Nanobody design against pyrimidine/purine nucleoside phosphorylase

The target is pyrimidine/purine nucleoside phosphorylase from Pseudomonadota.

Target sequence: MPRWLKKTLGVILPTDKPLTFETHVSEKIEIISGKCFIKRDQSEETEVYHPGEFFTVPANSRFNMQSTEVVDYICHLE

Starting nanobody, numbered sequentially along the chain: QVQLQESGGGLVQAGGSLRLSCAAAGRTDSIYQVGWFRQAPGKEREFVGTMQLDSGRTYYADSVKGRFIISRDNAKNTVYLQMNSLKPEDTAVYYCAAVGRGYYGSLQDLYWGQGTQVTVSS

A model of the two together, with the target as the first chain:
């Protein structure tokens, strides 16, 4: 399957500290269930995403994800 | 590159106990969290609990808090779910999941076991 057609299912589990992710390609993250908190590198703003919402992360970037509940998400690789 | 196998399921009377095991094989060095989920017939998969492997800290769903305990044996690459005071509503297939650092642009690598049936009779 070509990489640009890939979708991956992910899970963010509750944690005391944010999880840091690094991207190698542009990614679209779609929230399926749970409330997710996002902090982008070099930003002081915390973004909140709910089920049915999505956000995009550029290639070669860092961001944090955190939640106090289980978050199911789909990662769309571009 | 990681294989998970659950075991320890079975039939038990309400009020009873079972201990489930989740044995991991393969490249387990990138795994930083393990979780337990369950799925009853006709229902969506439900989170049960998780353990962060670096700290041992655990989190549980409200429905099992105080009754279920996650523990591990690092020498055997095995995580356990001790289920006490079981109720008929705990009847489900129980799955373990392992979460590791992602490769090839994905945020994480997520591995699932095959599941083990737990049936709690009245």

All structures and binding effects described here are computed, and none is measured in a laboratory.

1. The binder bearing G102F + L107P is predicted to underperform the starting design, which remains the incumbent. Both positions lie in CDR3, where G102 has no steady contact and L107 rests against target F21, I29, F63 and Y73. The mutant cannot be placed reliably on the target. Proline shortens that hydrophobic side chain and phenylalanine adds bulk at a flexible glycine, but their effects cannot be separated here.

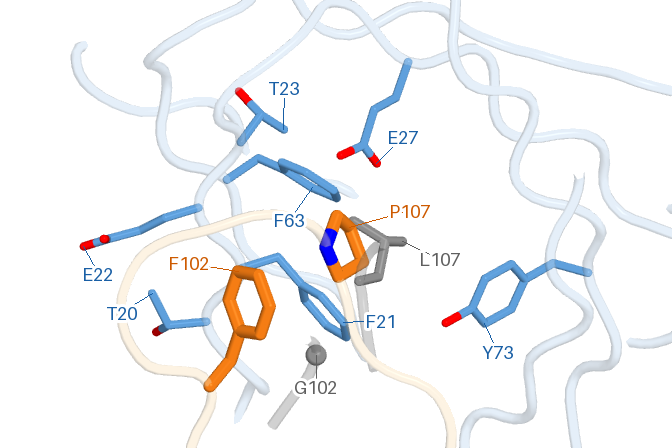
G102F + L107P near target T20, F21, E22, F63 and Y73, with old side chains gray, new ones orange and target residues blue. Here and below, any dashes link polar atoms that lie close in one sampled model; the description keeps to bonds found in a majority of the models.

2. Following R57P + Y104H, the modelled complex is about as stable as the incumbent's, and neither substitution is kept. In CDR2, R57 lies against target D16 and forms a salt bridge with it, whereas proline only grazes it. In CDR3, Y104 brushes target L77 and histidine finds no lasting partner. The salt bridge appears dispensable in this setting.

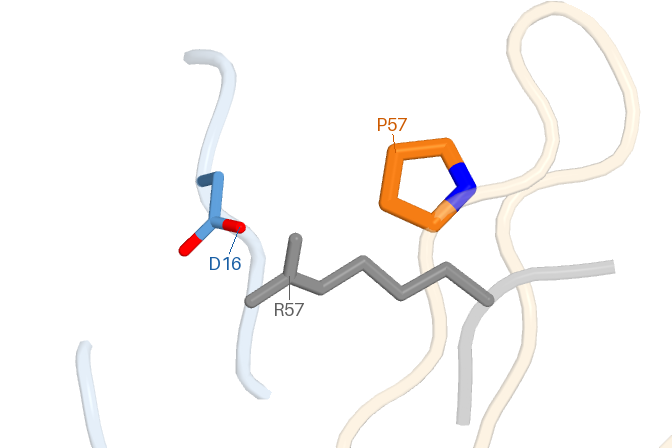
R57P beside target D16.

3. With the incumbent as the baseline, Q108W lowers predicted affinity. This CDR3 glutamine hydrogen-bonds to the backbone of target V11 and to target Y73, against which it also packs. No dependable binding geometry emerges for the mutant. A likely reason is that a large, rigid indole cannot reproduce the hydrogen bonding of a slim amide in the same space.

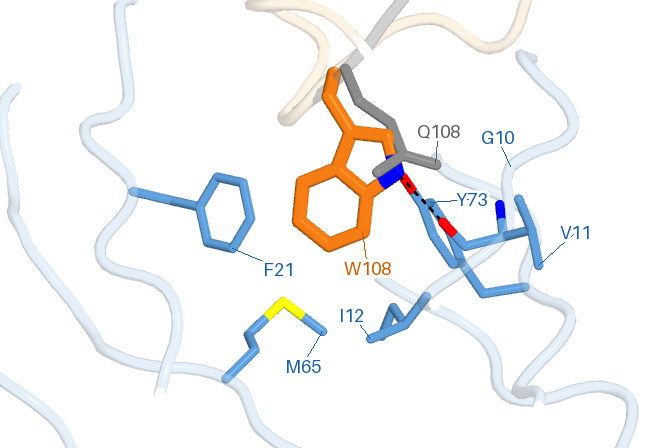
Q108W among target G10, V11, F21 and Y73.

4. The prediction for L107A is reduced binding. Alanine removes most of the side chain that reaches target F21, I29, F63 and Y73, and the mutant's position on the target is uncertain. Lost hydrophobic contact is a plausible cost if nothing compensates for it, though this does not establish that the position needs leucine.

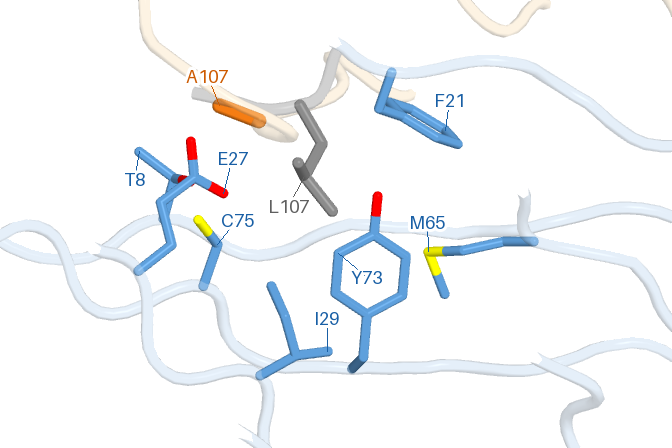
L107A with target F21, I29, Y73 and C75.

5. If the binder undergoes R57P + Y59D, its complex is expected to form less readily. Y59 in CDR2 covers target P14, T15 and D16 and hydrogen-bonds to the D16 backbone, while R57 pairs with that residue's charge. The mutant yields no trustworthy pose. Since R57P is tolerated in mutant 2, suspicion falls on Y59D, which trades an aromatic ring for a negative charge near target D16, but it is not tested alone.

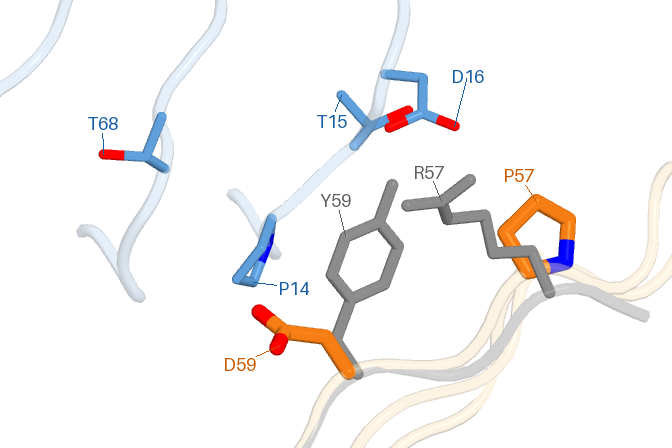
R57P + Y59D laid onto the earlier design's pose, near target P14, T15 and D16.

6. The binder bearing L107G is predicted to perform like the incumbent, which stays. The leucine's hydrophobic contacts give way to a hydrogen bond from the glycine backbone to target T8, and the binder shifts. Binder V99 now meets target V11 and L13, and binder T50 bonds to the target P14 backbone, while Q108 loses its hydrogen bonds and framework F47 leaves target V70. The new contacts may offset the losses, which would explain why glycine fares better than alanine.

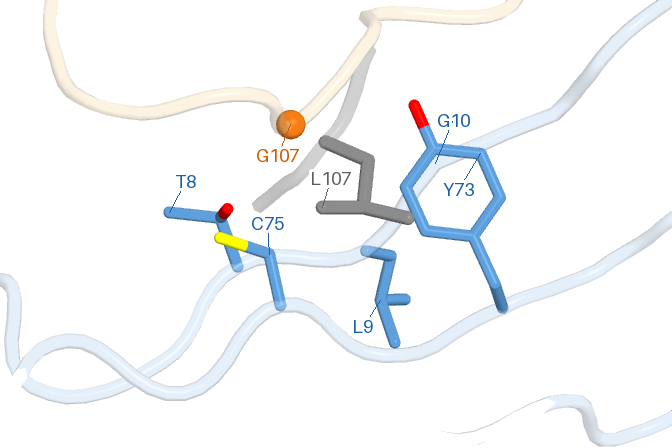
L107G near target T8, G10 and Y73, with the old binder laid onto the new pose.

7. Following Q33W, the complex is predicted to be less stable. Q33 in CDR1 sits against target L13, as do binder F47 and T50. Tryptophan might seem a good partner for leucine, but the model finds no convincing placement for the mutant. The space around target L13 may be too crowded for so large a ring.

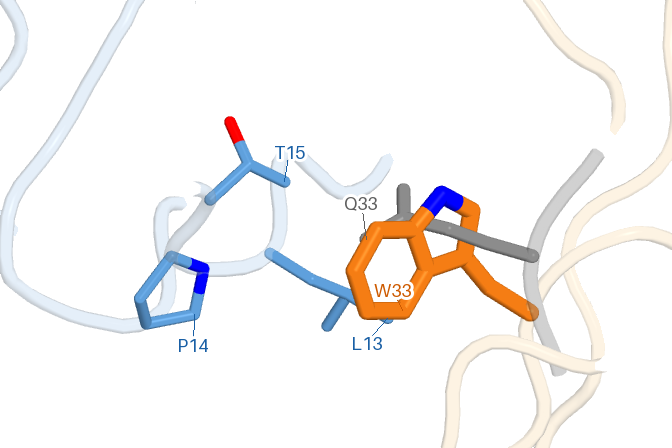
Q33W beside target L13, P14 and T15.

8. Relative to the incumbent, Y59W + G102F raises predicted affinity, and both substitutions are carried forward. W59 keeps contact with target P14 and T15 but gives up the tyrosine's contacts with D16. F102 reaches target T20 and E22, where glycine offers nothing steady. As the pose shifts, binder Q52 gains hydrogen bonds to target D16 and binder Q33 meets target T15, while L107 withdraws from target F21, F63 and Y73. Added aromatic surface may drive the gain, but neither substitution can take sole credit.

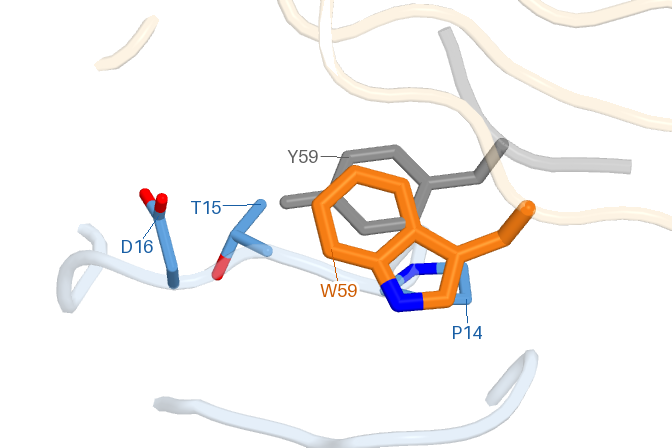
Y59W against target P14, T15 and D16.

9. For D54I + Y103F, the predicted call is sharply reduced binding. In the new incumbent, D54 in CDR2 forms a salt bridge with target K17. Y103 in CDR3 touches target I12, L19 and F21 and pairs backbone to backbone with target T20 and E22. The mutant has no well-defined bound arrangement. It lacks both the aspartate's charge and the tyrosine's hydroxyl, and either loss could be responsible.

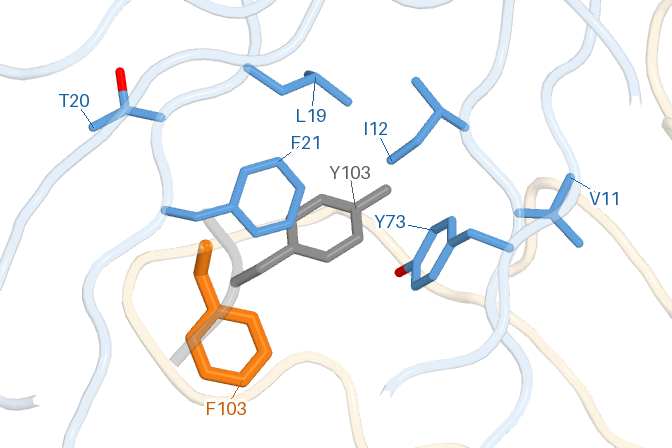
Y103F among target I12, L19, T20 and F21.

10. With V34S + G100V, the complex is expected to form less readily. Position 34 in CDR1 makes no steady target contact as either residue, and position 100 in CDR3 loses its faint touch on target L19. The binder moves, returning L107 to target F21, I29 and F63 but parting R101 from target K17 and P18, and Q33 from target T15. The harm is probably indirect, through the nanobody's internal packing or the shape of CDR3.

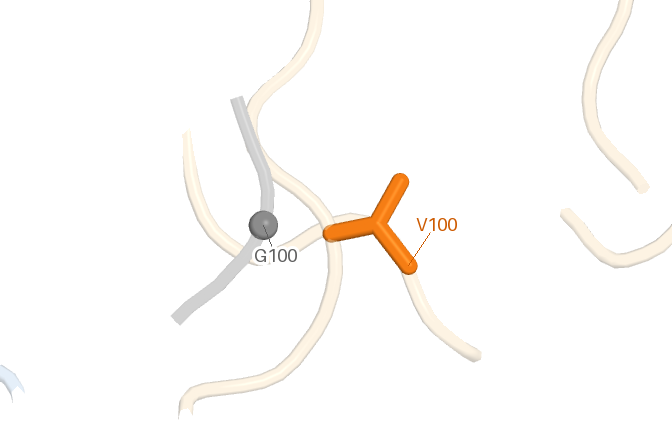
G100V, with no target residue close enough to be drawn.

11. The binder bearing L110V is predicted to outperform the incumbent by a wide margin and replaces it. Leucine at this CDR3 position only skims target V11, whereas valine packs against it. Binder Y32 and Q52 gain hydrogen bonds to target T15, although Q33 loses its packing there and Q108 its packing with target G10 and V11. A shorter, branched hydrophobic side chain seems to fit this target strand better and may let the rest of the interface settle.

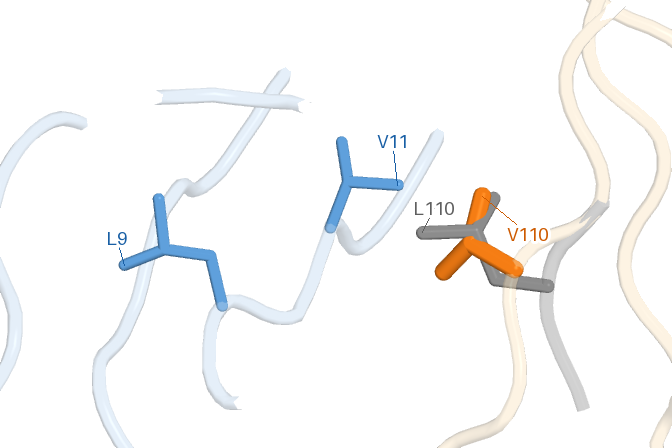
L110V beside target L9 and V11.

12. Following W59Y + F102S, the modelled complex is far less stable. The restored tyrosine touches target P14 but not T15, and serine loses the phenylalanine's contact with target T20. CDR1 loosens too, with Y32 leaving target T15 and L19, and Q33 losing its bond to the target P14 backbone. This supports the pair adopted in mutant 8 without showing which member matters more.

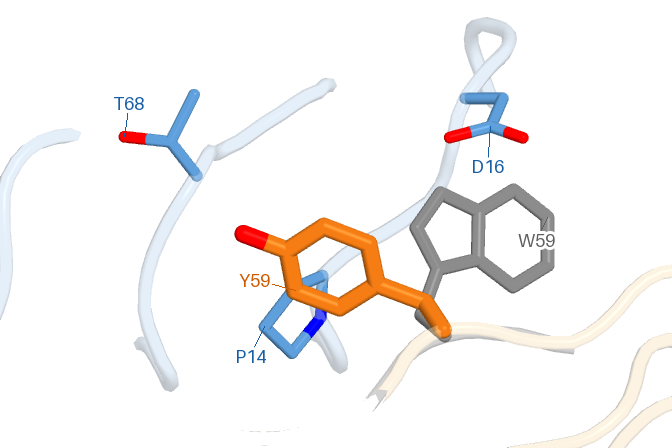
W59Y near target P14, D16 and T68, with the old binder laid onto the new pose.

13. Against the incumbent, Y103H greatly lowers predicted affinity. The local contacts do not explain this, since histidine retains the backbone bonds to target T20 and E22 and the packing with F21. Elsewhere, binder Y32 and Q52 lose their bonds to target T15, and Q108 its bond to the target V11 backbone. New contacts from binder S106 to target E27, I29 and Y73 apparently fail to compensate.

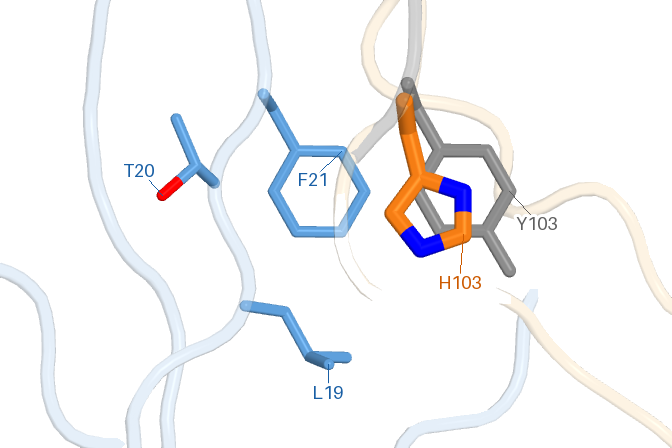
Y103H with target L19, T20 and F21.

14. The prediction for G100Y + Y103F is much weaker binding. Despite its size, Y100 makes only the same glancing contact with target L19 as glycine. F103 preserves the backbone pairing and lies against target L19 and F21. Binder Y32 and Q33 gain packing with target T15, but the hydrogen bonds to it from Y32 and Q52 disappear, as does the one from Q108 to target Y73. These polar losses may underlie the drop, and either substitution could cause them.

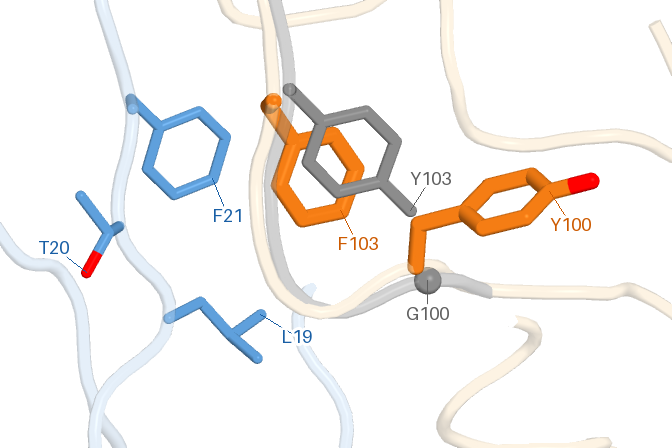
G100Y + Y103F near target L19, T20 and F21.

15. If the binder undergoes G100L + R101K, its complex is predicted to form far less readily. R101 in CDR3 lies against target K17 despite their like charges, bonds to the target P18 backbone and pairs its own backbone with target T20. Lysine conserves the charge but holds none of these contacts, and L100 finds no steady partner. The bonds from Y32 and Q52 to target T15 also go, along with F47's contact with target P14. Either arginine's particular shape or glycine's flexibility may be needed to seat the loop.

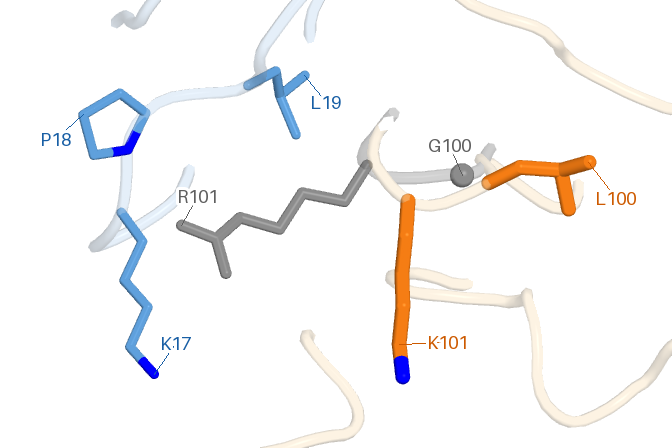
G100L + R101K beside target K17, P18 and L19.

16. Following F102Y, the computed complex is about equally stable, so F102 stays. Both rings rest on target T20, and the added hydroxyl gains no new contact. The shared aromatic ring appears to supply what is useful at this position.

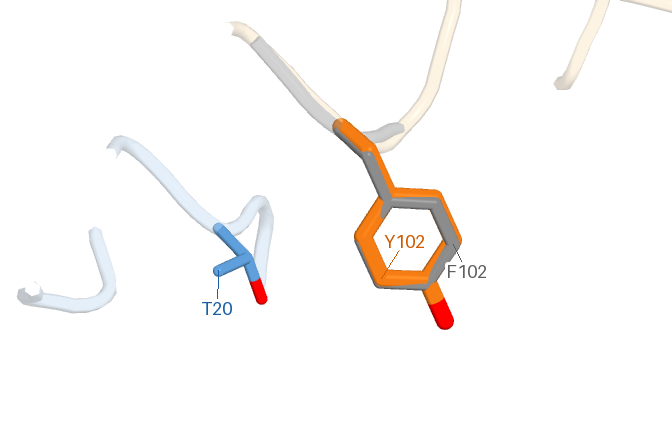
F102Y against target T20.

17. With the incumbent as the baseline, L107P raises predicted affinity and is adopted. In this incumbent, leucine contacts target F21, I29, F63, Y73 and C75. Proline instead sits against target T8 and L77, and binder V110 gains contact with target G10. Its ring may hold CDR3 in a favorable bend. Mutant 1 also carries P107 and F102 yet fares worse than its parent, so the benefit seems to depend on W59, V110 or both.

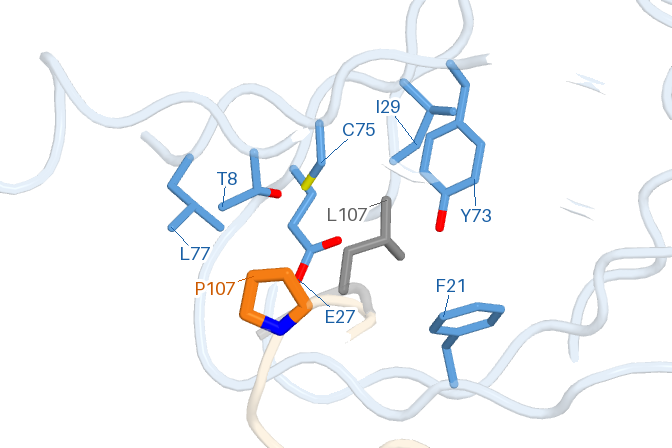
L107P among target T8, F21, I29, Y73 and L77.

18. For V110T, the predicted call is reduced binding, and valine is retained. V110 packs against target G10 and V11, while threonine scarcely reaches V11. The two side chains have nearly the same shape, so exchanging a methyl for a hydroxyl points to a preference for a nonpolar surface here.

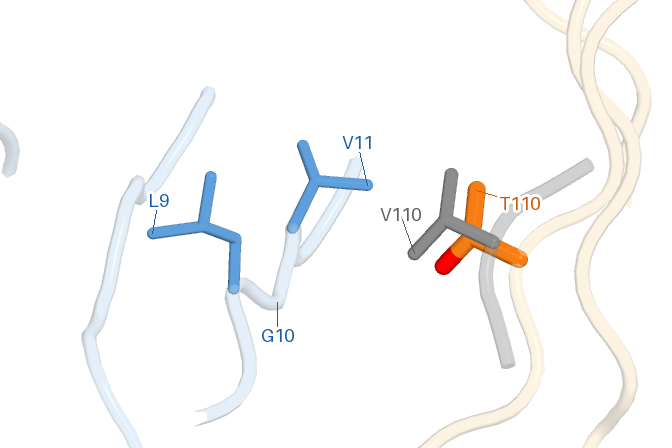
V110T beside target L9, G10 and V11.

The best design overall is mutant 17, which carries Y59W + G102F + L107P + L110V. It is predicted to bind far better than the starting nanobody, and its interface is modelled with confidence.

Final sequence: QVQLQESGGGLVQAGGSLRLSCAAAGRTDSIYQVGWFRQAPGKEREFVGTMQLDSGRTWYADSVKGRFIISRDNAKNTVYLQMNSLKPEDTAVYYCAAVGRFYYGSPQDVYWGQGTQVTVSS

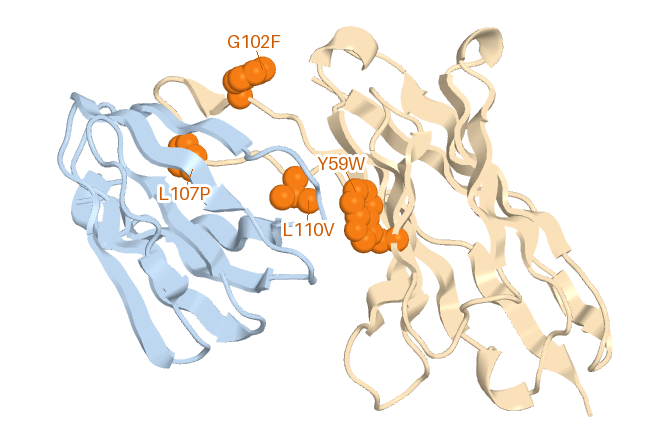
The whole final complex, with the target pale blue, the binder pale orange and the side chains of Y59W + G102F + L107P + L110V as orange spheres.

The predictions favor a binder that holds both the target's L13 to P18 loop and its neighboring strands. On the loop, binder Q33, F37, F47 and T50 surround target L13, and an aromatic residue at 59 covers target P14 to D16. Polar side chains complete this grip: binder Y32 and Q52 bond to target T15, D54 pairs with target K17, and the apparently replaceable R57 pairs with target D16. The bonds to T15 deserve attention, because they appear with a large predicted gain and vanish in several large losses.

Along the strands, the models favor CDR3 backbone pairing from R101, Y103 and G105 to target T20 and E22. They prefer tyrosine at 103, phenylalanine or tyrosine at 102 alongside W59, and glutamine at 108 for its bonds to target V11 and Y73. Position 110 does best with compact, nonpolar valine, and proline helps at 107 once the other adopted substitutions are present.

The predictions argue against tryptophan at binder positions 33 and 108, histidine at 103, threonine at 110 and, in the starting background, alanine at 107. Larger residues at 100, aspartate at 59, isoleucine at 54, lysine at 101, serine at 34 or 102 and phenylalanine at 103 are also suspect, though each is seen only in combination with another substitution.